Reshaping a minibinder against a T9SS type A sorting domain

The surface under this binder was a patch of beta strands and neighbouring loops, where aromatic rings lay among threonines, asparagines and a lysine. It belonged to a T9SS type A sorting domain-containing protein from Flavobacterium psychrophilum. Every structure and binding outcome here was predicted by computer, and none was measured.

Target sequence: TISGGLLSNHSFAIESALKIYPNPVSEILNIALQEGLQLEKVNFYNTLGQLIKTTNHSEINVSSFAKGNYFVEVMTNQGKATKTIIIQ

Starting 72-residue minibinder: DELERLIEKVKRLAKELIPKASPKDKEYIIRMYNLIVAQQASISPSEEKNFKATIKLVLKRFDKIKEKIENQ

Here is the predicted structure of the unmutated complex.
Amino acid sequence: TISGGLLSNHSFAIESALKIYPNPVSEILNIALQEGLQLEKVNFYNTLGQLIKTTNHSEINVSSFAKGNYFVEVMTNQGKATKTIIIQ
Amino acid sequence: DELERLIEKVKRLAKELIPKASPKDKEYIIRMYNLIVAQQASISPSEEKNFKATIKLVLKRFDKIKEKIENQ
Repeated sequence: TISGGLLSNHSFAIESALKIYPNPVSEILNIALQEGLQLEKVNFYNTLGQLIKTTNHSEINVSSFAKGNYFVEVMTNQGKATKTIIIQ
Repeated sequence: DELERLIEKVKRLAKELIPKASPKDKEYIIRMYNLIVAQQASISPSEEKNFKATIKLVLKRFDKIKEKIENQ
């Protein structure tokens, strides 16, 4: 297959493929994906390892989340990426 | 580099603690290890400060697990 012979790591450059903002965030977190990527799932984990929320929306109301640090795991049709955010 | 040292400590403690930890603590360690390594692959300079702070919080939890194991 050609997927292994193409520059697949080029098409999945995290810095150009995914933006999560604002950080810190108080109300609405936005997830922006480069064209060609489809958002499949977003998981929010706190630092205790608890799954706080799962969504498939790119605009997420986090105003009800406890303040603190979170891992945001973003799953797309071409792979996943993880970022940390501060909810304040 | 502080970030490299923090990530290496996560890896070292995970390897030490996983064989000894309770099933629930083992699950936590594995989850945090995977999330930290995944973000390391995608970290930008502007995100480094928050990532380090988050790792430090995780490491405090790892230290508590280690204390629990040592006190059994």

The binder's second helix laid Met32, Leu35 and Ile36 against target Phe71, while its third ran from target Lys83 to the loop at Thr47 and Leu48. Each variant was made from the best design so far, called the template.

Within the starting binder, Y28R and L35G greatly decreased predicted affinity. On the second helix, Tyr28 had hydrogen-bonded to target Thr47's backbone, and Leu35 had rested against target Tyr45, Phe71 and Glu73. The variant could not be placed reliably, but glycine plausibly both removed packing and loosened the helix.

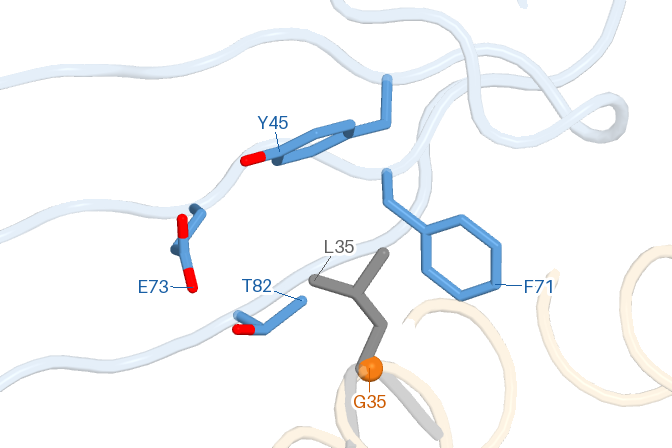
L35G overlaid on the earlier pose near target Tyr45 and Phe71, with the old side chain gray, the new residue orange and target residues blue. Dashes in these pictures mark polar contacts in a single prediction; the text goes by what most predictions agree on, which may be fewer bonds.

Introduced together, Y28L, L35I and S44E were a predicted setback for binding. Leu28 lacked tyrosine's hydrogen bond, Ile35 kept the target's aromatic rings but lost Glu73, and the binder's loop residue Glu44 only grazed the surface. Binder Gln39 also loosened its hold on target Thr84, so several small losses may have added up.

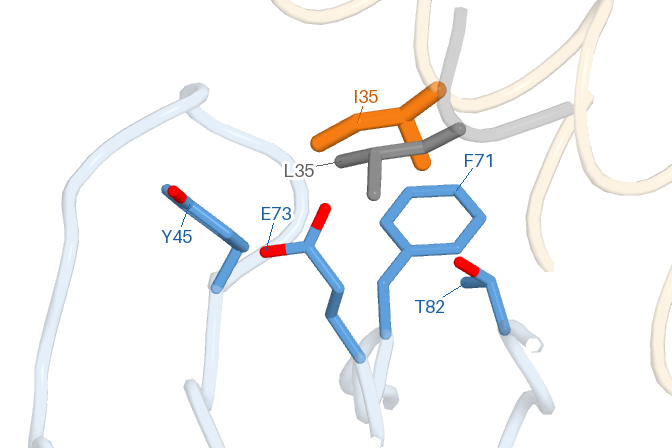
L35I beside target Tyr45, Phe71 and Glu73.

Applied to the same template, M32S and E47S were predicted to be highly detrimental. Met32 had covered target Phe71, and Glu47, on the third helix, had formed a salt bridge with target Lys83. Short, uncharged serine could probably do neither job, though no dependable pose emerged to show which mattered.

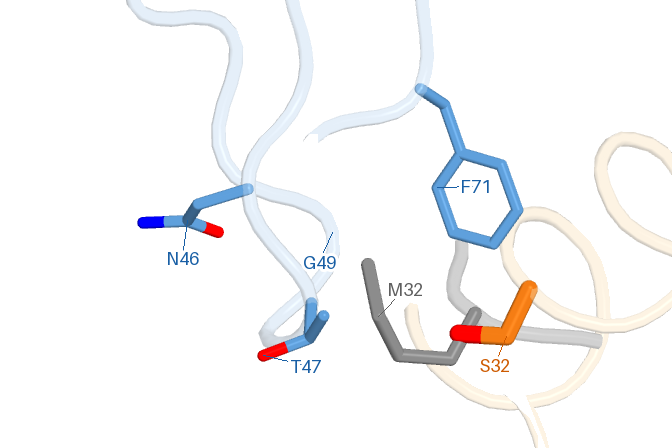
M32S near target Thr47, Gly49 and Phe71.

Under I43E and E47D, modelled binding was essentially unaffected. Binder loop position 43 went from no steady contact to brushing target Glu15. Asp47 lost glutamate's packing against target Lys83 but kept the salt bridge, suggesting that charge mattered more than length.

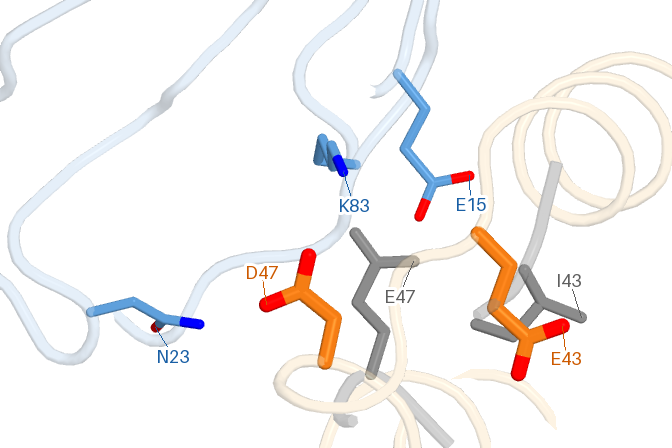
E47D and I43E with target Glu15, Asn23 and Lys83.

From what the model said, Q39N with N50H likely had little effect. The shorter Asn39 kept target Thr82 but lost its hydrogen bonds to Thr84, while His50 bonded to target Asn23 instead of Asn69 and Thr84. Binder Phe51 picked up target Thr84, perhaps compensating.

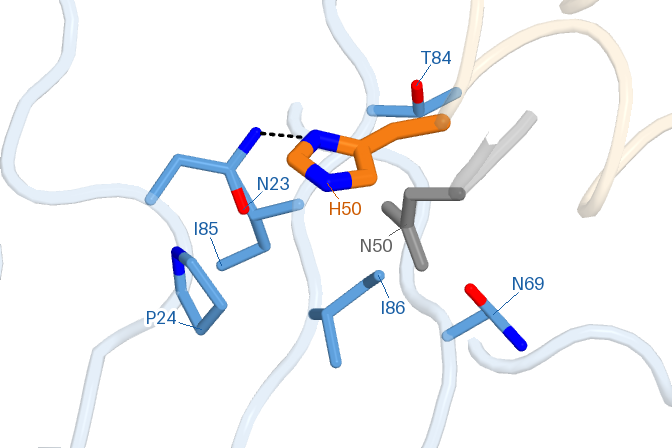
N50H among target Asn23, Asn69, Thr84 and Ile86.

Binding-wise, the A38T and S44D variant was predicted to be about unchanged. Where alanine had hardly reached, Thr38 lay against target Lys80, Ala81 and Thr82. In the binder's loop, Asp44 brought a negative charge close to target Glu15, and repulsion may have offset the added packing.

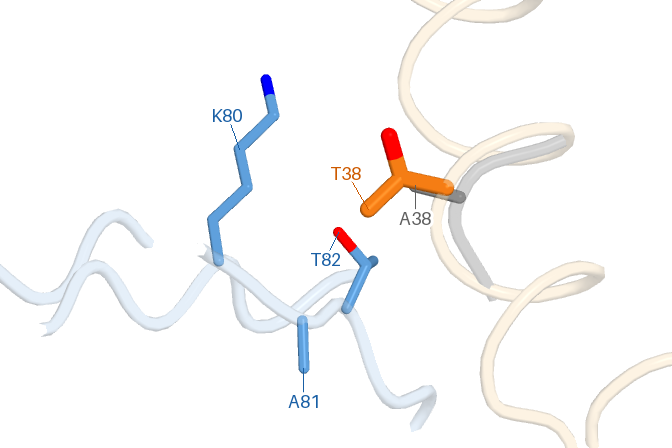
A38T beside target Lys80, Ala81 and Thr82.

Within the binder, S42W and R61S decreased predicted affinity. Trp42, on the second helix, met target Glu15 but lost serine's backbone hydrogen bond to target Lys83. On the third, Ser61 scarcely reached target Leu48, which arginine had leaned on. Binder Asn50 lost hydrogen bonds too, leaving several possible causes.

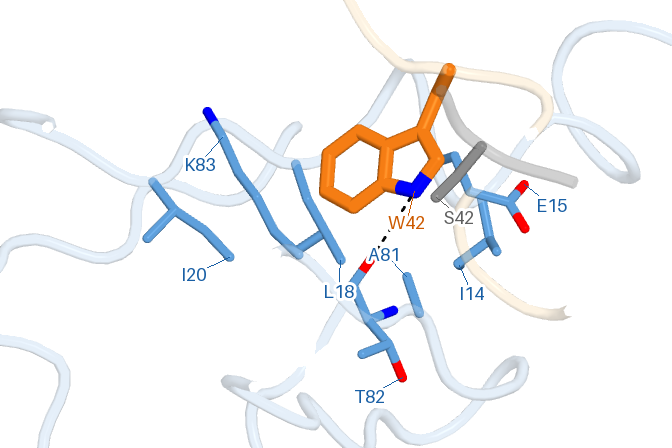
S42W near target Glu15, Thr82 and Lys83.

Introduced together, Y28N and R61N were a large improvement in predicted binding. Asn28 gave up tyrosine's hydrogen bond but stayed against target Leu48 and Gly49. Asn61 kept target Leu48 and hydrogen-bonded to both backbone and side chain of target Thr47, which binder Met32 and Val58 now also touched. The compact amides may have let this target loop settle closer. This variant became the template.

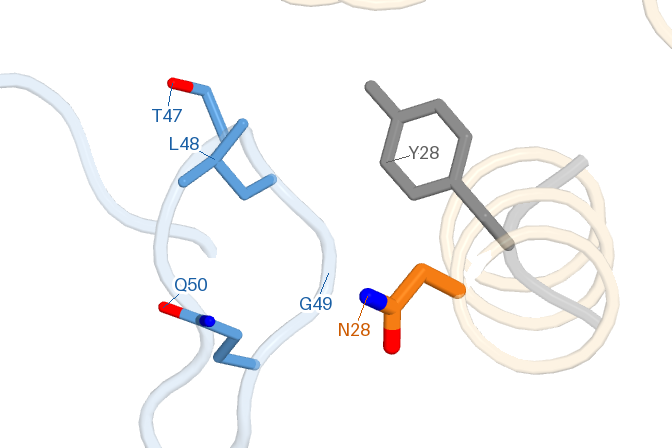
Y28N beside target Thr47, Leu48 and Gly49.

Applied to that template, R31T, M32S and V58N were predicted to be roughly neutral. Thr31 kept target Tyr45 but lost arginine's hydrogen bond to target Gly49. Binder positions 32 and 58 both let go of target Phe71, while Asn58 bonded to target Thr47's backbone. Methionine therefore seemed dispensable, at least in this company.

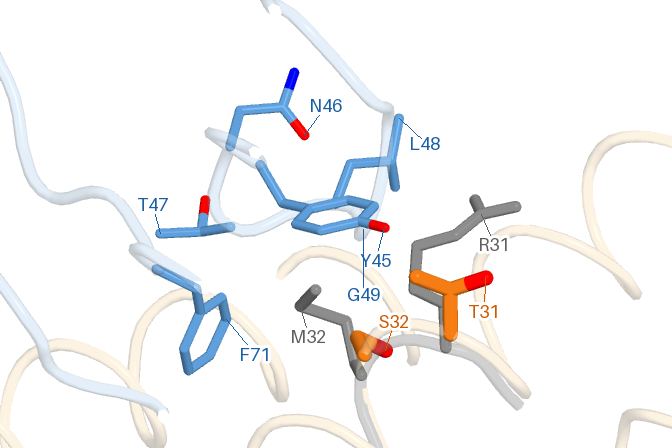
M32S and R31T with target Tyr45, Gly49 and Phe71.

Under M32L, L35E and E47F, computed binding was far worse. The model found no trustworthy arrangement, so any explanation was inference. Glu35 would put a charge where leucine had covered the target's aromatic rings, and Phe47 could not form the salt bridge with target Lys83.

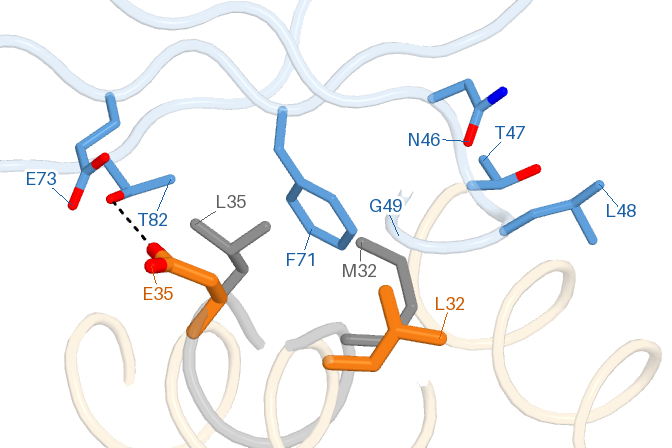
L35E and M32L near target Phe71, Glu73 and Thr82.

According to the model, N28D with R31P likely diminished binding severely. Asp28 lost touch with target Gly49, Pro31 lacked arginine's hydrogen bond to that glycine, and binder Asn61 lost its bond to target Thr47's side chain. Proline, having no backbone amide hydrogen, may also have distorted the second helix.

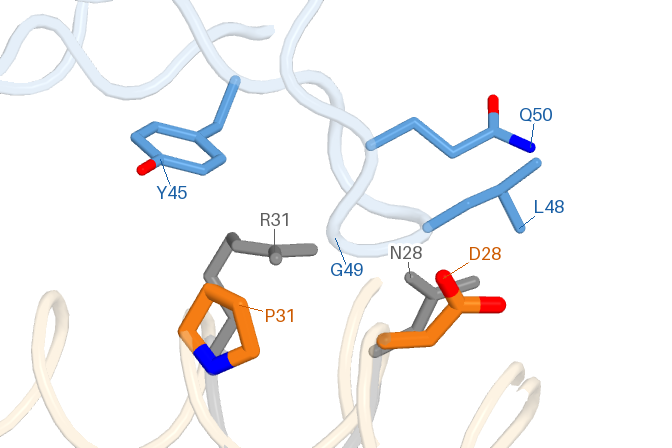
N28D and R31P beside target Tyr45, Leu48 and Gly49.

In predicted binding, the N50T and L57D variant was improved. On the third helix, Asn50 had by now rested only on target Ile86. Thr50 spread across target Thr84, Ile85 and Ile86 and hydrogen-bonded to Asn23, its methyl and hydroxyl plausibly suiting that mixed surface. Asp57 kept leucine's contact with target Thr47 but lost Asn69. Both changes were carried forward.

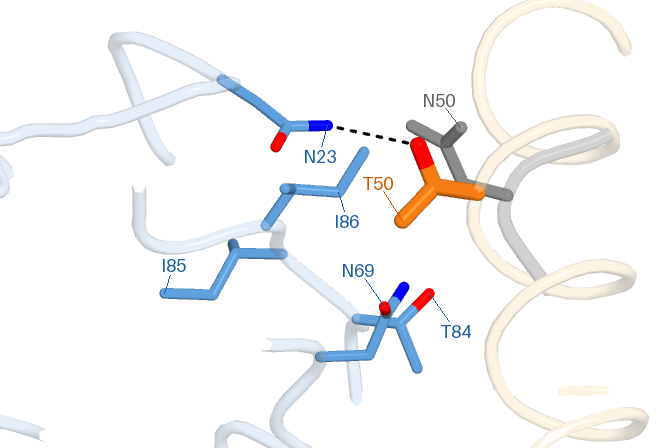
N50T among target Asn23, Thr84, Ile85 and Ile86.

Within this new template, M32T and S42R did not appreciably alter predicted affinity. Thr32 stayed against target Phe71 and hydrogen-bonded to Gly49's backbone, perhaps making up for lost packing. Arg42 simply lay against target Glu15, as serine had.

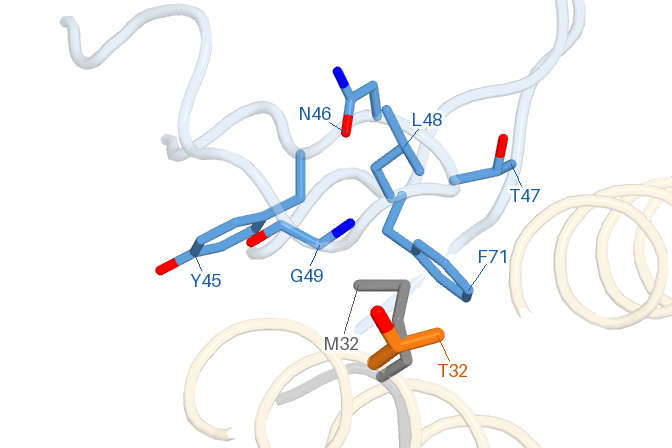
M32T near target Thr47, Gly49 and Phe71.

Introduced into the third helix, F51V and N61E were a major predicted setback. Binder position 51 only skimmed the target before and after. Glu61 still met target Leu48 but lost the hydrogen bonds to Thr47. That seemed the likelier cause, since a carboxylate cannot donate hydrogen bonds as an amide can.

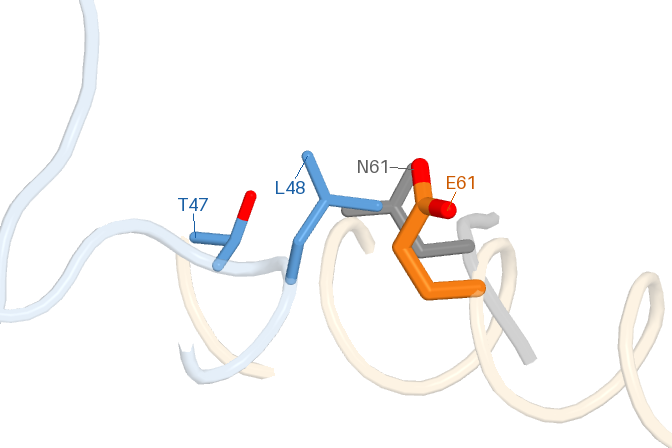
N61E beside target Thr47 and Leu48.

Applied together, E47R, D57A and N61H were predicted to be strongly detrimental. Arg47 reached the backbone of target Ile20 and Thr84, but its reversed charge ended the salt bridge with Lys83. Ala57 still touched target Thr47, whereas His61 lost asparagine's hydrogen bonds to it. Either loss could have been responsible.

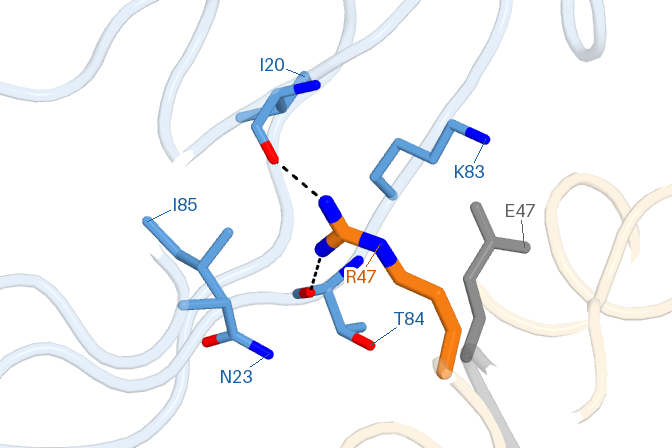
E47R with target Ile20, Lys83 and Thr84.

Under L35F and T50K, modelled binding was worse. Phe35 met the same target residues as leucine, so its contacts explained little. Lys50 bonded to target Asn23's backbone but gave up Thr84 and Ile85, and binder Glu47 lost packing against target Lys83. The long lysine may have fitted that strand less snugly.

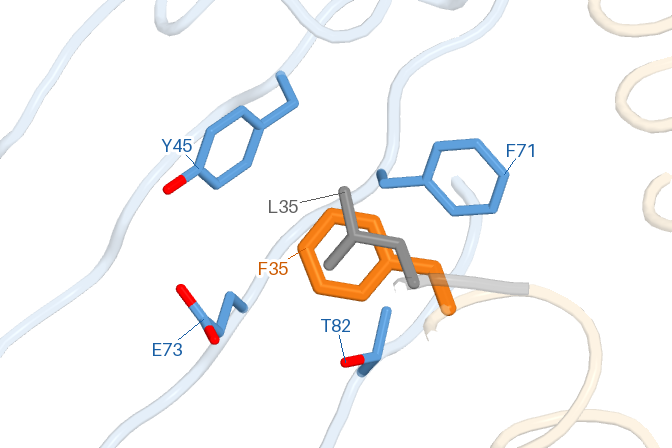
L35F against target Tyr45, Phe71, Glu73 and Thr82.

By the model's account, M32A, Q39S and F51L likely enhanced binding. Ala32 largely withdrew from the target, Ser39 kept only target Thr82, and binder Asn28 left the target loop. However, Leu51, where phenylalanine had hardly engaged, hydrogen-bonded through its backbone to target Thr84, and binder Ser42 gained bonds to target Thr82 and Lys83. Smaller side chains perhaps let the helices approach that strand. All three changes entered the template.

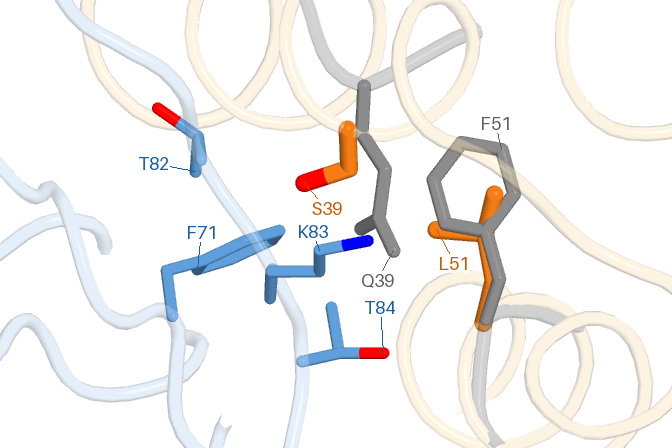
Q39S and F51L near target Thr82, Lys83 and Thr84.

As for binding, the L35F and A38E variant was predicted to be impaired. Phe35 added target Glu73 and Thr82 to leucine's contacts. Glu38, replacing a peripheral alanine, formed a salt bridge with target Lys80 and a hydrogen bond to Thr82, but approached the negatively charged Glu73. That repulsion, or binder Leu51's lost bond to target Thr84, may have outweighed the gains.

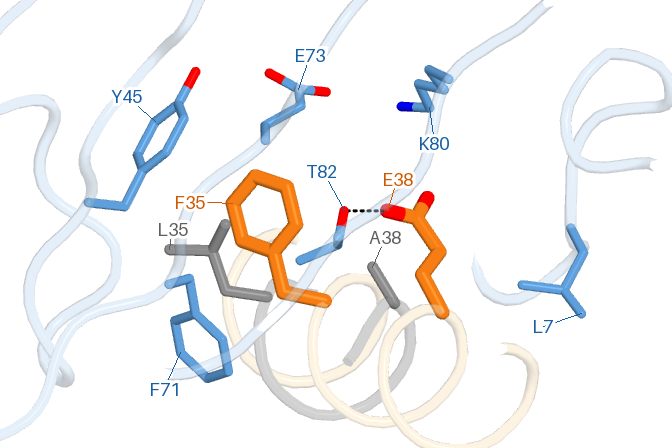
L35F and A38E with target Phe71, Glu73, Lys80 and Thr82.

The best design carried Y28N, M32A, Q39S, N50T, F51L, L57D and R61N. It was predicted to bind far better than the start, with a confidently modelled interface.

Final sequence: DELERLIEKVKRLAKELIPKASPKDKENIIRAYNLIVASQASISPSEEKTLKATIKDVLKNFDKIKEKIENQ

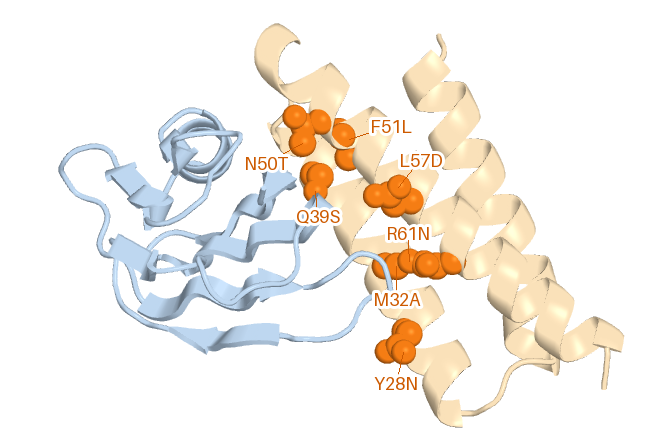
The final complex, with the target pale blue, the binder pale orange and side chains differing from the start as orange spheres.

The predictions favored a hydrophobic centre flanked by polar anchors. Binder Leu35, Ile36 and Val58 covered target Phe71, with binder Arg31 on target Tyr45 and binder Thr54 bonded to target Asn69. Around them, the preferred binder residues were asparagine at 61 for target Thr47, an acid at 47 for target Lys83, and threonine at 50 for target Asn23 and the nearby strand. Small side chains at 32 and 39 accompanied hydrogen bonds from binder Ser42 and Leu51 to that strand.

The predictions argued against replacing binder Leu35 or Asn61, removing the negative charge at 47, or putting proline in the second helix. Because changes always came in groups, each of these preferences remained an inference.